The starting design was an 89-residue helical minibinder, modelled against a bacterial CysO-cysteine peptidase.

Target sequence: MIRLSRAHYEAIVAHARQEVPRECCGLLAGQGERVERVYPIANRADQAADLFAERDLMPRAGADPALLPTERYFMDPEELFRALREIEAQALQHLANYHSHPATPARPSRTDIEFAAYWPHVYHLICSLADPDRPDLRAFRIVDGQATEVPIVVEDE

Starting binder sequence: MSSRSLLREKLREVYDKFRERVRRAGRKLTYDEKVEIAAELFREVNREYGDEFKDYSFFEFSPESQARVFIALTMYGYYADFGIRVLLD

Predicted starting complex, target first:
């Protein structure tokens, strides 16, 4: 399972809402199973069209790269490095990646599963805003192309 | 050659060697196996150029942490050149 304070849960949801209709993304760091830091990272999927095309992960033939962030995420490499450096400096563990689905359920897509291969050691959290008044945050372990849902515990201060 | 240009060159050499060693394995490697390959390459760079590169943030990491960060930035994305450029800070 993965444990979030109420404040960290709300930070993830706020980031997801801020980015609509784009997917948001970022990292979670902490100790053991407890999140202590949220690292929002800019989604630059609009600069990754060739990557998605090479892996047959474009949402449709001829999809406009400028609109990819509404259906895909790709963490900005500079912000990713800065976050990983900060996690190391704080003596924390990189516990999870997170991203949002502005219009679809909190389930990993085929694309999510493909990119999880580069992060086999972390949990993957998905915040769905398919119902904007009822955010749905779920966590998964994704190993060898298989996603298994794991519990999230949101702790009040 | 500037220190920054030399570091870019060494990171590109690590990238190329890493990819070749993974390819030569002849099987799908685990993440931990990939980390160890990259960490070995960074131990070599640290040994030879550690004093030259000591002021770069990337060289504050242990070799294992360097490997994890390097893999995340260059193998996560199509844009190895972006990842390498970021590590020059």
């Amino acid at each position: 399972m993965i444990r979030l304070s109420r404040a960290h849960y709300e930070a993830i949801v706020a980031h997801a809402r801020q980015e609509v209709p784009r997917e948001c993304c970022g990292l979670l760091a902490g100790q053991g199973e407890r999140v202590e830091r949220v690292y929002p990272i800019a989604n630059r999927a609009d600069q990754a069209a060739d990557l998605f095309a090479e892996r047959d992960l474009m949402p449709r033939a001829g999809a406009d790269p400028a609109l990819l962030p509404t259906e895909r995420y790709f963490m900005d490499p500079e912000e990713l490095f800065r976050a990983l450096r900060e996690i190391e400096a704080q003596a924390l563990q990189h516990l999870a990646n997170y991203h949002s689905h502005p219009a679809t359920p909190a389930r990993p897509s085929r694309t999510d599963i493909e990119f999880a291969a580069y992060w086999p050691h972390v949990y993957h959290l998905i915040c769905s805003l398919a119902d904007p008044d009822r955010p749905d945050l779920r966590a998964f372990r994704i190993v060898d192309g298989q996603a298994t849902e794991v519990p999230i515990v949101v702790e009040d201060e | 050659m500037s220190s920054r240009s030399l570091l870019r060159e060494k990171l590109r050499e690590v990238y190329d060697k890493f990819r070749e060693r993974v390819r030569r394995a002849g099987r799908k490697l685990t993440y931990d196996e990939k980390v160890e390959i990259a960490a070995e390459l960074f131990r070599e760079v640290n040994r030879e150029y550690g004093d030259e590169f000591k002021d770069y943030s990337f060289f504050e990491f242990s070799p294992e942490s360097q490997a994890r960060v390097f893999i995340a930035l260059t193998m996560y994305g199509y844009y190895a050149d972006f990842g390498i450029r970021v590590l020059l800070d």

The binder's third and fourth helices lay over a largely hydrophobic surface, with V69, L73, V86 and L87 gathered around target F81 and A72 against target W119. In the loop between these helices, Y76 packed on target F74, M75 and W119, while Y78 and Y79 reached the target helix carrying Q47 to E54. At the edges, binder S57, F61 and S65 met target R85 and E88, and binder Y31 rested on target P120 and H121.

All structures and binding outcomes here were computed, and none was checked by experiment. Each mutant was built on the best design so far, called the template.

The first mutant was F61I+A72S. Binder F61 had packed on target R85 and E88, and A72 on target W119. With both changes in place, the binder was predicted to underperform the template. No reliable pose emerged, though a polar serine would plausibly be a poor partner for the tryptophan ring.

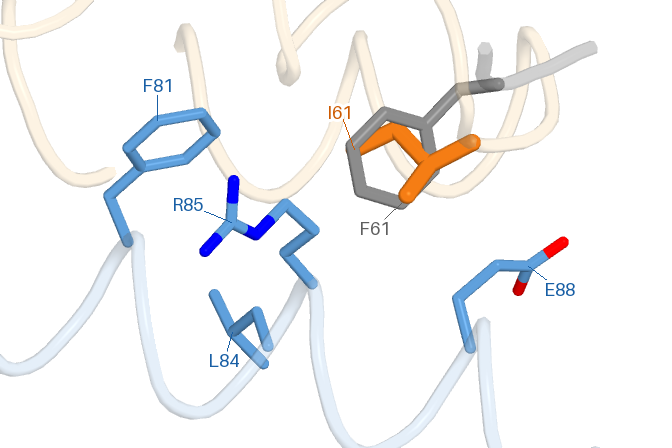
F61I beside target F81, L84, R85 and E88, with the old side chain gray, the new one orange and target residues blue, as in every close-up. In every panel, a dashed line is a polar contact in that particular model; the text counts only contacts that most of the models share.

M75A+V86M changed binder M75, which grazed target R55 and Y118, and V86, which sat on target P77, E78 and F81. The substitutions reduced predicted affinity. The binder could not be placed with confidence, so crowding by the longer methionine at 86 was only a guess.

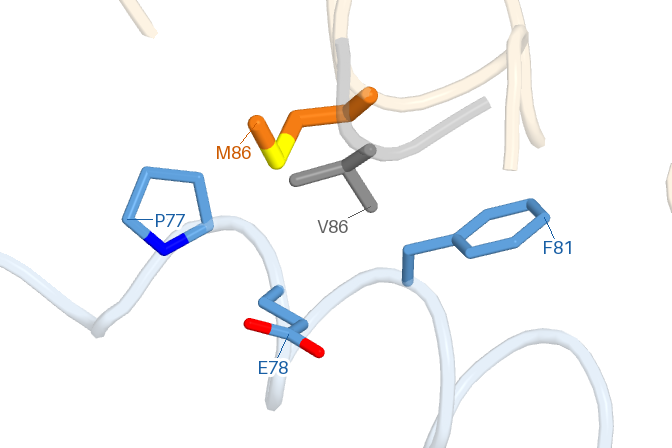
V86M with target P77, E78 and F81.

In L73R+L87I, binder L73 had covered target P77, L80 and F81, and L87 had also touched F81. Predicted affinity fell sharply, and the pose became uncertain. Arginine probably brought a charge into a nonpolar patch that could not compensate for it, although the isoleucine may have shared the blame.

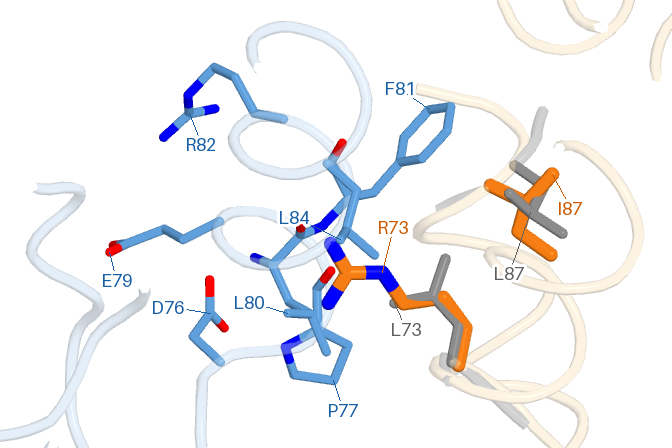
L73R+L87I laid onto the template's pose, near target P77, L80 and F81.

A72G+F82R replaced the binder's methyl group on target W119 and a phenylalanine that only brushed target P77. This binder was expected to bind less well than the template, and had no dependable pose. Glycine at 72 may have both emptied the contact and loosened the third helix.

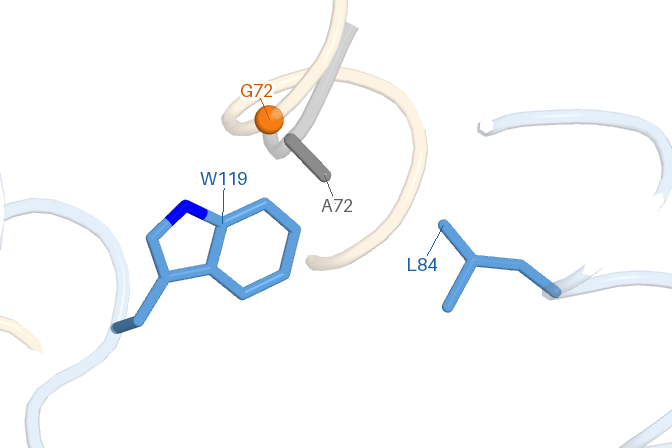
A72G with target L84 and W119.

Y31T+Y79F altered two binder tyrosines: Y31 on target P120 and H121, and Y79, hydrogen-bonded to the backbone of target Q47. The pair lowered predicted affinity and left the docking unresolved. Threonine lacks the ring and phenylalanine the hydroxyl, and either loss could have mattered.

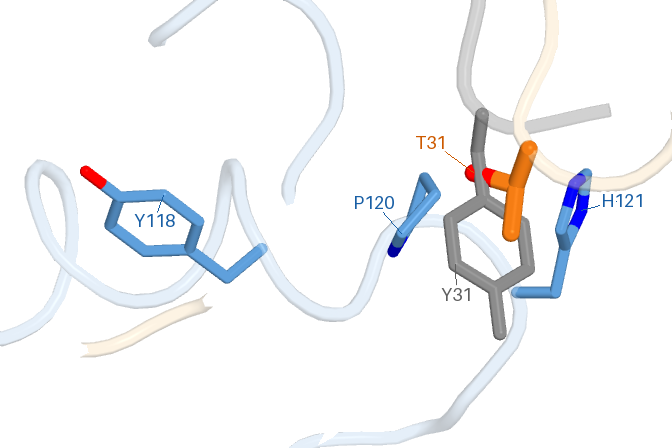
Y31T with target Y118, P120 and H121.

Y31L+M75W again changed the binder ring on target P120 and H121, along with the methionine at the fringe of target R55 and Y118. Predicted affinity dropped. Without a trustworthy pose, the missing ring at 31 could not be separated from the added bulk at 75.

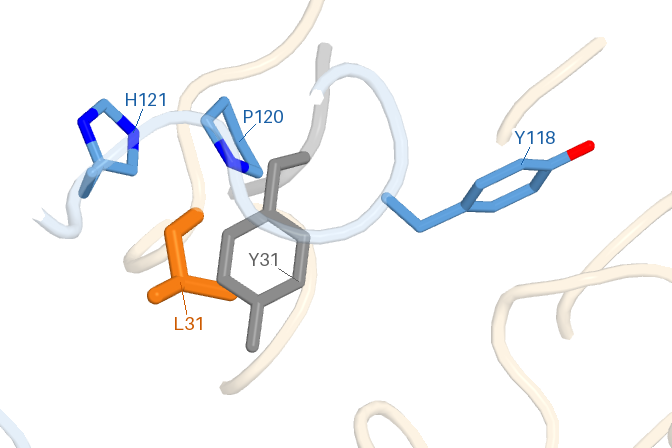
Y31L with target Y118, P120 and H121.

S57L+A72K replaced binder S57, hydrogen-bonded to target R85, and A72, next to target W119. The mutant was predicted to trail the template, with no convincing placement. A charged lysine may have suited the hydrophobic surroundings of 72 poorly.

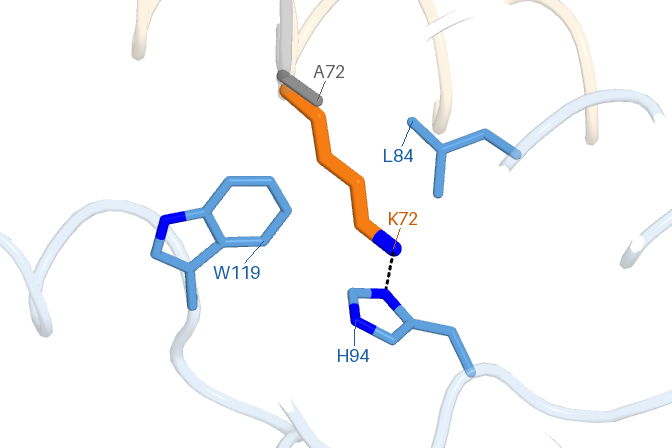
A72K with target L84, H94 and W119.

F61M+F82R changed the binder phenylalanines lying on target R85 and E88 and at the edge of target P77. The substitutions greatly enhanced predicted affinity, and this mutant became the template. Binder M61 kept both contacts, R82 hydrogen-bonded to the backbone of target Q47, and the backbone of binder S62 gained a bond to target E88. Binder Y76 lost its bond to the backbone of target M75. Flexible methionine may have settled better along the two charged side chains. F82R had also been in the unsuccessful A72G mutant, so it did not guarantee a gain.

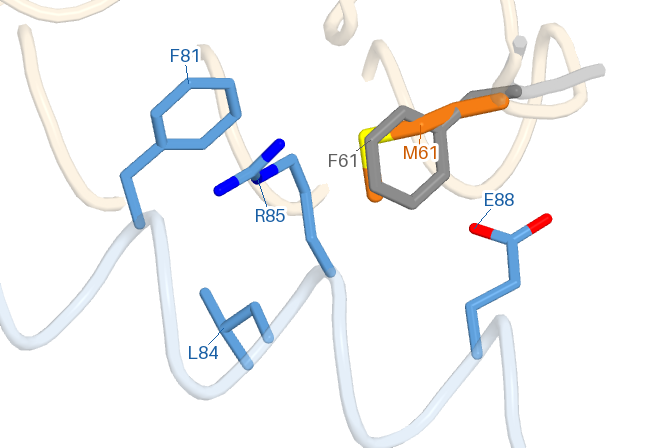
F61M with target F81, L84, R85 and E88.

S57G+M75G removed two binder side chains. S57 had bonded to target R85, while M75 now packed on target Y118 and bonded to it through the backbone. Predicted affinity rose, and both changes were carried forward. Binder G57 hardly reached R85, G75 kept the backbone bond, and Y78 came off target E54. These losses did not explain the gain, though glycine's backbone freedom may have helped.

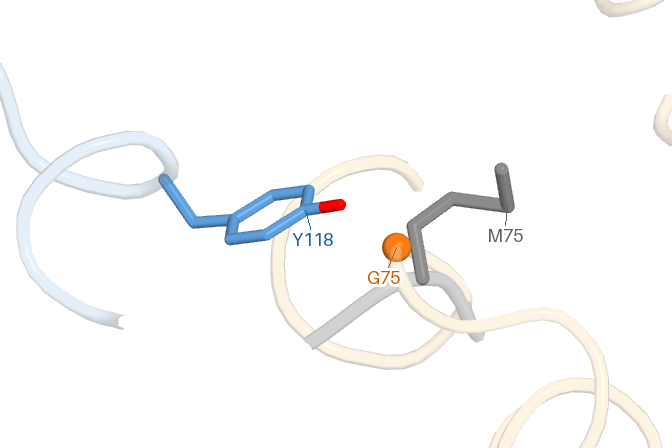
M75G with target Y118.

In Y78F+V86I, binder Y78 had packed on and hydrogen-bonded to target D50, and V86 lay on target P77, E78 and F81. The binder was predicted to underperform the template. Its F78 moved to target F74 and P77, I86 kept the same partners, and Y76 lost target L51 and F115. Removing the hydroxyl may have unsettled the loop.

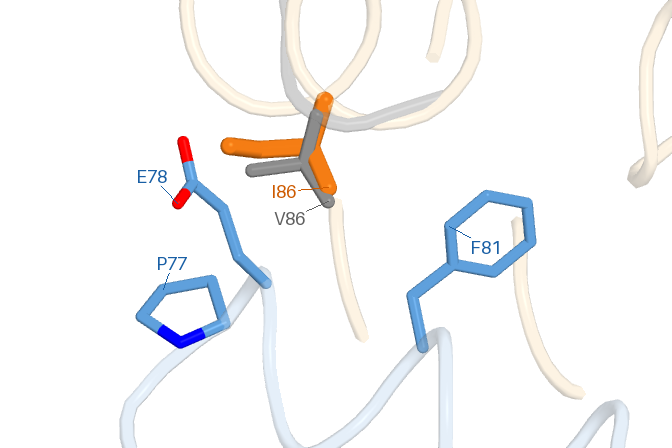
V86I with target P77, E78 and F81.

Y31L+M61E changed the binder's contacts with target P120 and H121 and with target R85 and E88. The substitutions severely reduced predicted affinity, and the pose shifted. Binder L31 ended up at target L84, R85 and E88, while E61 made no lasting contact. Binder F58 left target F81, V69 left target L84, and S62 lost its bond. Repulsion between the new glutamate and target E88 was one possible cause, and loss of the Y31 ring another.

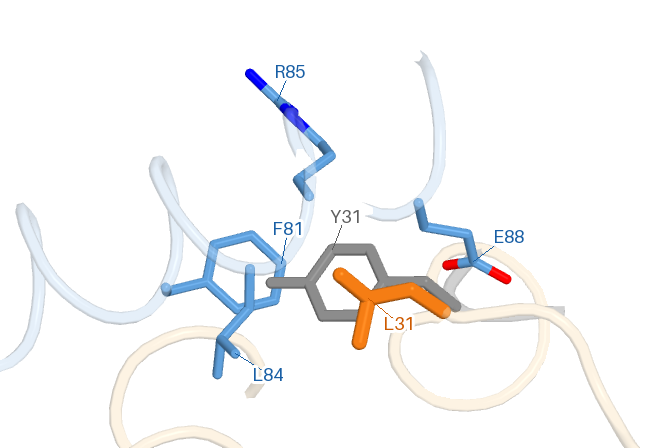
Y31L near target F81, L84, R85 and E88, with the template laid onto the mutant's pose.

In Y76R+V86I, binder Y76 had packed on target L51, F115 and Y118, and V86 on target P77, E78 and F81. Predicted affinity fell steeply. Binder R76 retained only L51, whereas I86 kept all three partners. The lost aromatic packing seemed the likelier cause.

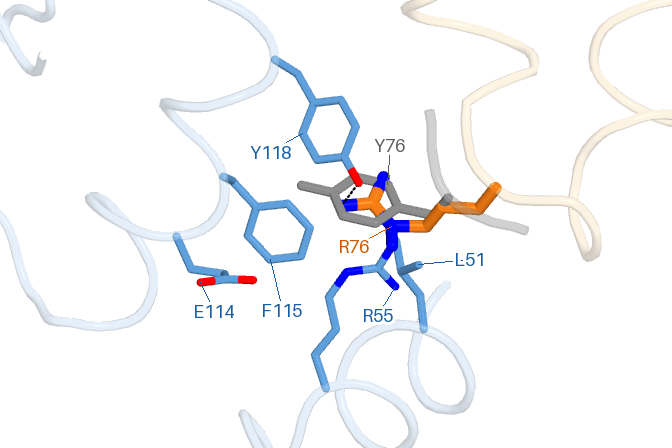
Y76R with target L51, R55, F115 and Y118.

F58I+A72L changed binder F58, on target F81, and A72, on target W119. The mutant was predicted to outbind the template and replaced it. Binder L72 bridged target L80 and W119, although I58 only grazed F81 and Y76 lost target L51. Leucine probably filled nonpolar space that alanine left open. That fitted the poorer mutants carrying serine, glycine or lysine at 72, though none was tested alone.

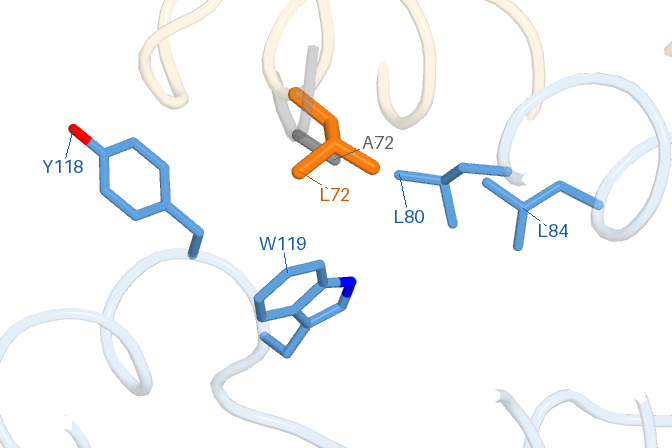
A72L with target L80, L84, Y118 and W119.

V86I+L87I changed neighboring binder residues that both touched target F81, with V86 also on P77 and E78. The substitutions reduced predicted affinity. Binder I86 held its contacts, but I87 nearly lost F81. Isoleucine branches closer to the backbone than leucine, which may have kept its bulk away from the ring.

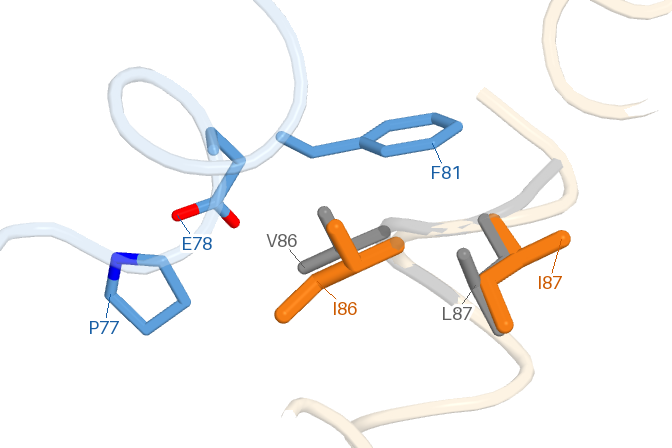
V86I+L87I with target P77, E78 and F81.

K34A+L87I paired a change at binder K34, which had no persistent target contact, with one at the leucine on target F81. Predicted affinity fell a long way. Binder A34 made no contact either, and I87 again drew back from F81. Hydrogen bonds from binder Y78 to the backbone of target M75 and from binder Y79 to target E54 also disappeared. K34 may have helped indirectly, but the contacts did not show how.

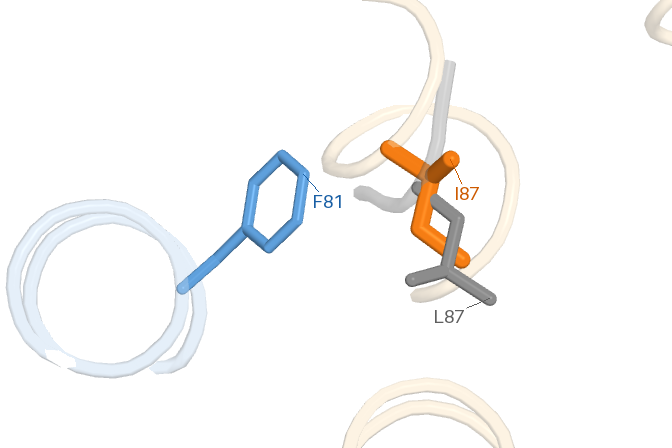
L87I with target F81.

In V69I+L87I, binder V69 had packed on target F81 and L84, and L87 on F81. This binder was predicted to fall far short of the template. Its I69 kept both partners while I87 scarcely touched F81. Binder I58 gained packing on F81 and E60 formed a salt bridge with target R85, so the contacts accounted poorly for so large a drop.

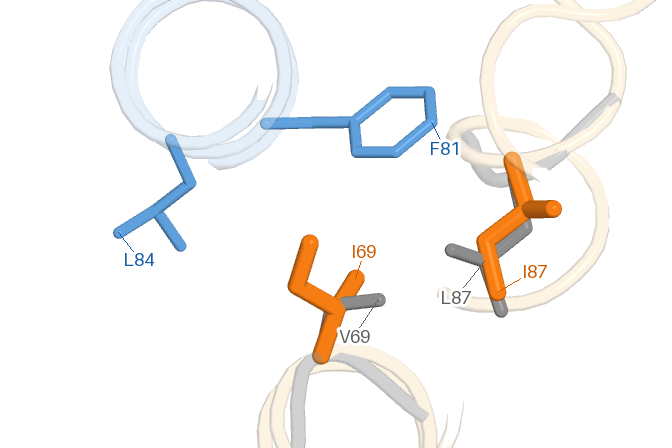
V69I+L87I with target F81 and L84.

L73F+A80P changed binder L73, on target P77 and F81, and A80, which had no stable target contact. The substitutions were about neutral for predicted affinity, and the template was kept. Binder F73 added target L80 just as L72 lost it, G75 regained a backbone bond to target Y118, and P80 stayed clear. The larger ring seemed mainly to redistribute the packing.

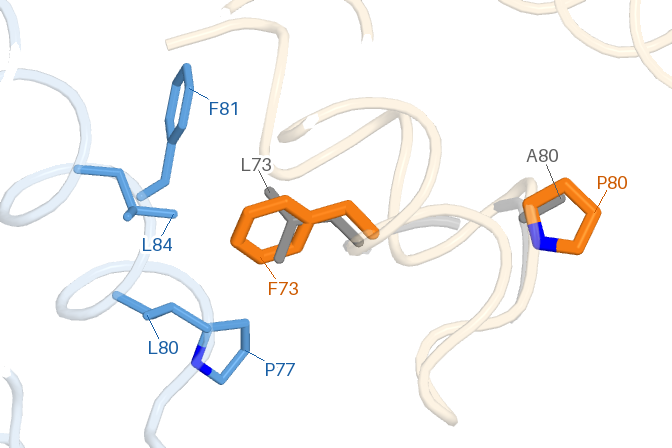
L73F+A80P with target P77, L80, F81 and L84.

In Y76M+L87I, binder Y76 had been packed among target F74, F115, Y118 and W119, with L87 on target F81. Predicted affinity fell. Binder M76 kept only Y118 and W119, and I87 retreated from F81, although I58 gained contact there. Methionine probably could not span the aromatic cluster as tyrosine had.

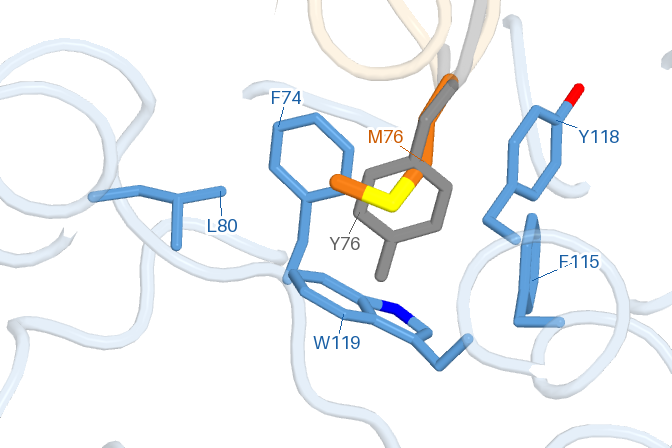
Y76M with target F74, F115, Y118 and W119.

The best design overall was therefore S57G+F58I+F61M+A72L+M75G+F82R. It was predicted to bind far better than the start, with a confidently modelled interface.

Final binder sequence: MSSRSLLREKLREVYDKFRERVRRAGRKLTYDEKVEIAAELFREVNREYGDEFKDYGIFEMSPESQARVFILLTGYGYYADRGIRVLLD

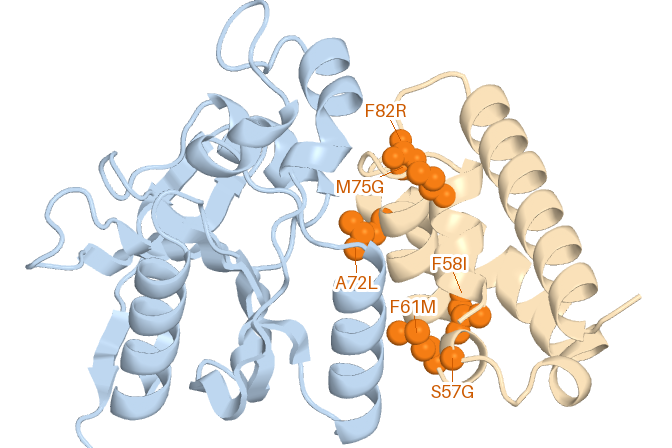
The final complex, with the target pale blue, the binder pale orange and side chains that differ from the start as orange spheres.

Since changes came in pairs, preferences at single positions remained inferences. The predictions favored a hydrophobic core over target P77, L80, F81, L84 and W119, built from binder V69, L72, L73, V86 and L87, with phenylalanine tolerated at 73. They also favored tyrosine at binder 76 for the target's aromatic cluster, at 31 for target P120 and H121, and at 78 and 79, whose hydrogen bonds ultimately reached the backbone of target M75 and target E54.

At the rim, the favored arrangement put binder M61 along target R85 and E88, with S62 and S65 bonding to E88 and D32 to target H121. Glycine served at binder 57 and 75, and arginine at 82, although its Q47 bond did not persist. The predictions argued against charges at binder 61, 72, 73 and 76, against glycine or serine at 72, and against isoleucine at 86 or 87. Every mutant carrying the seemingly conservative L87I was predicted to bind worse.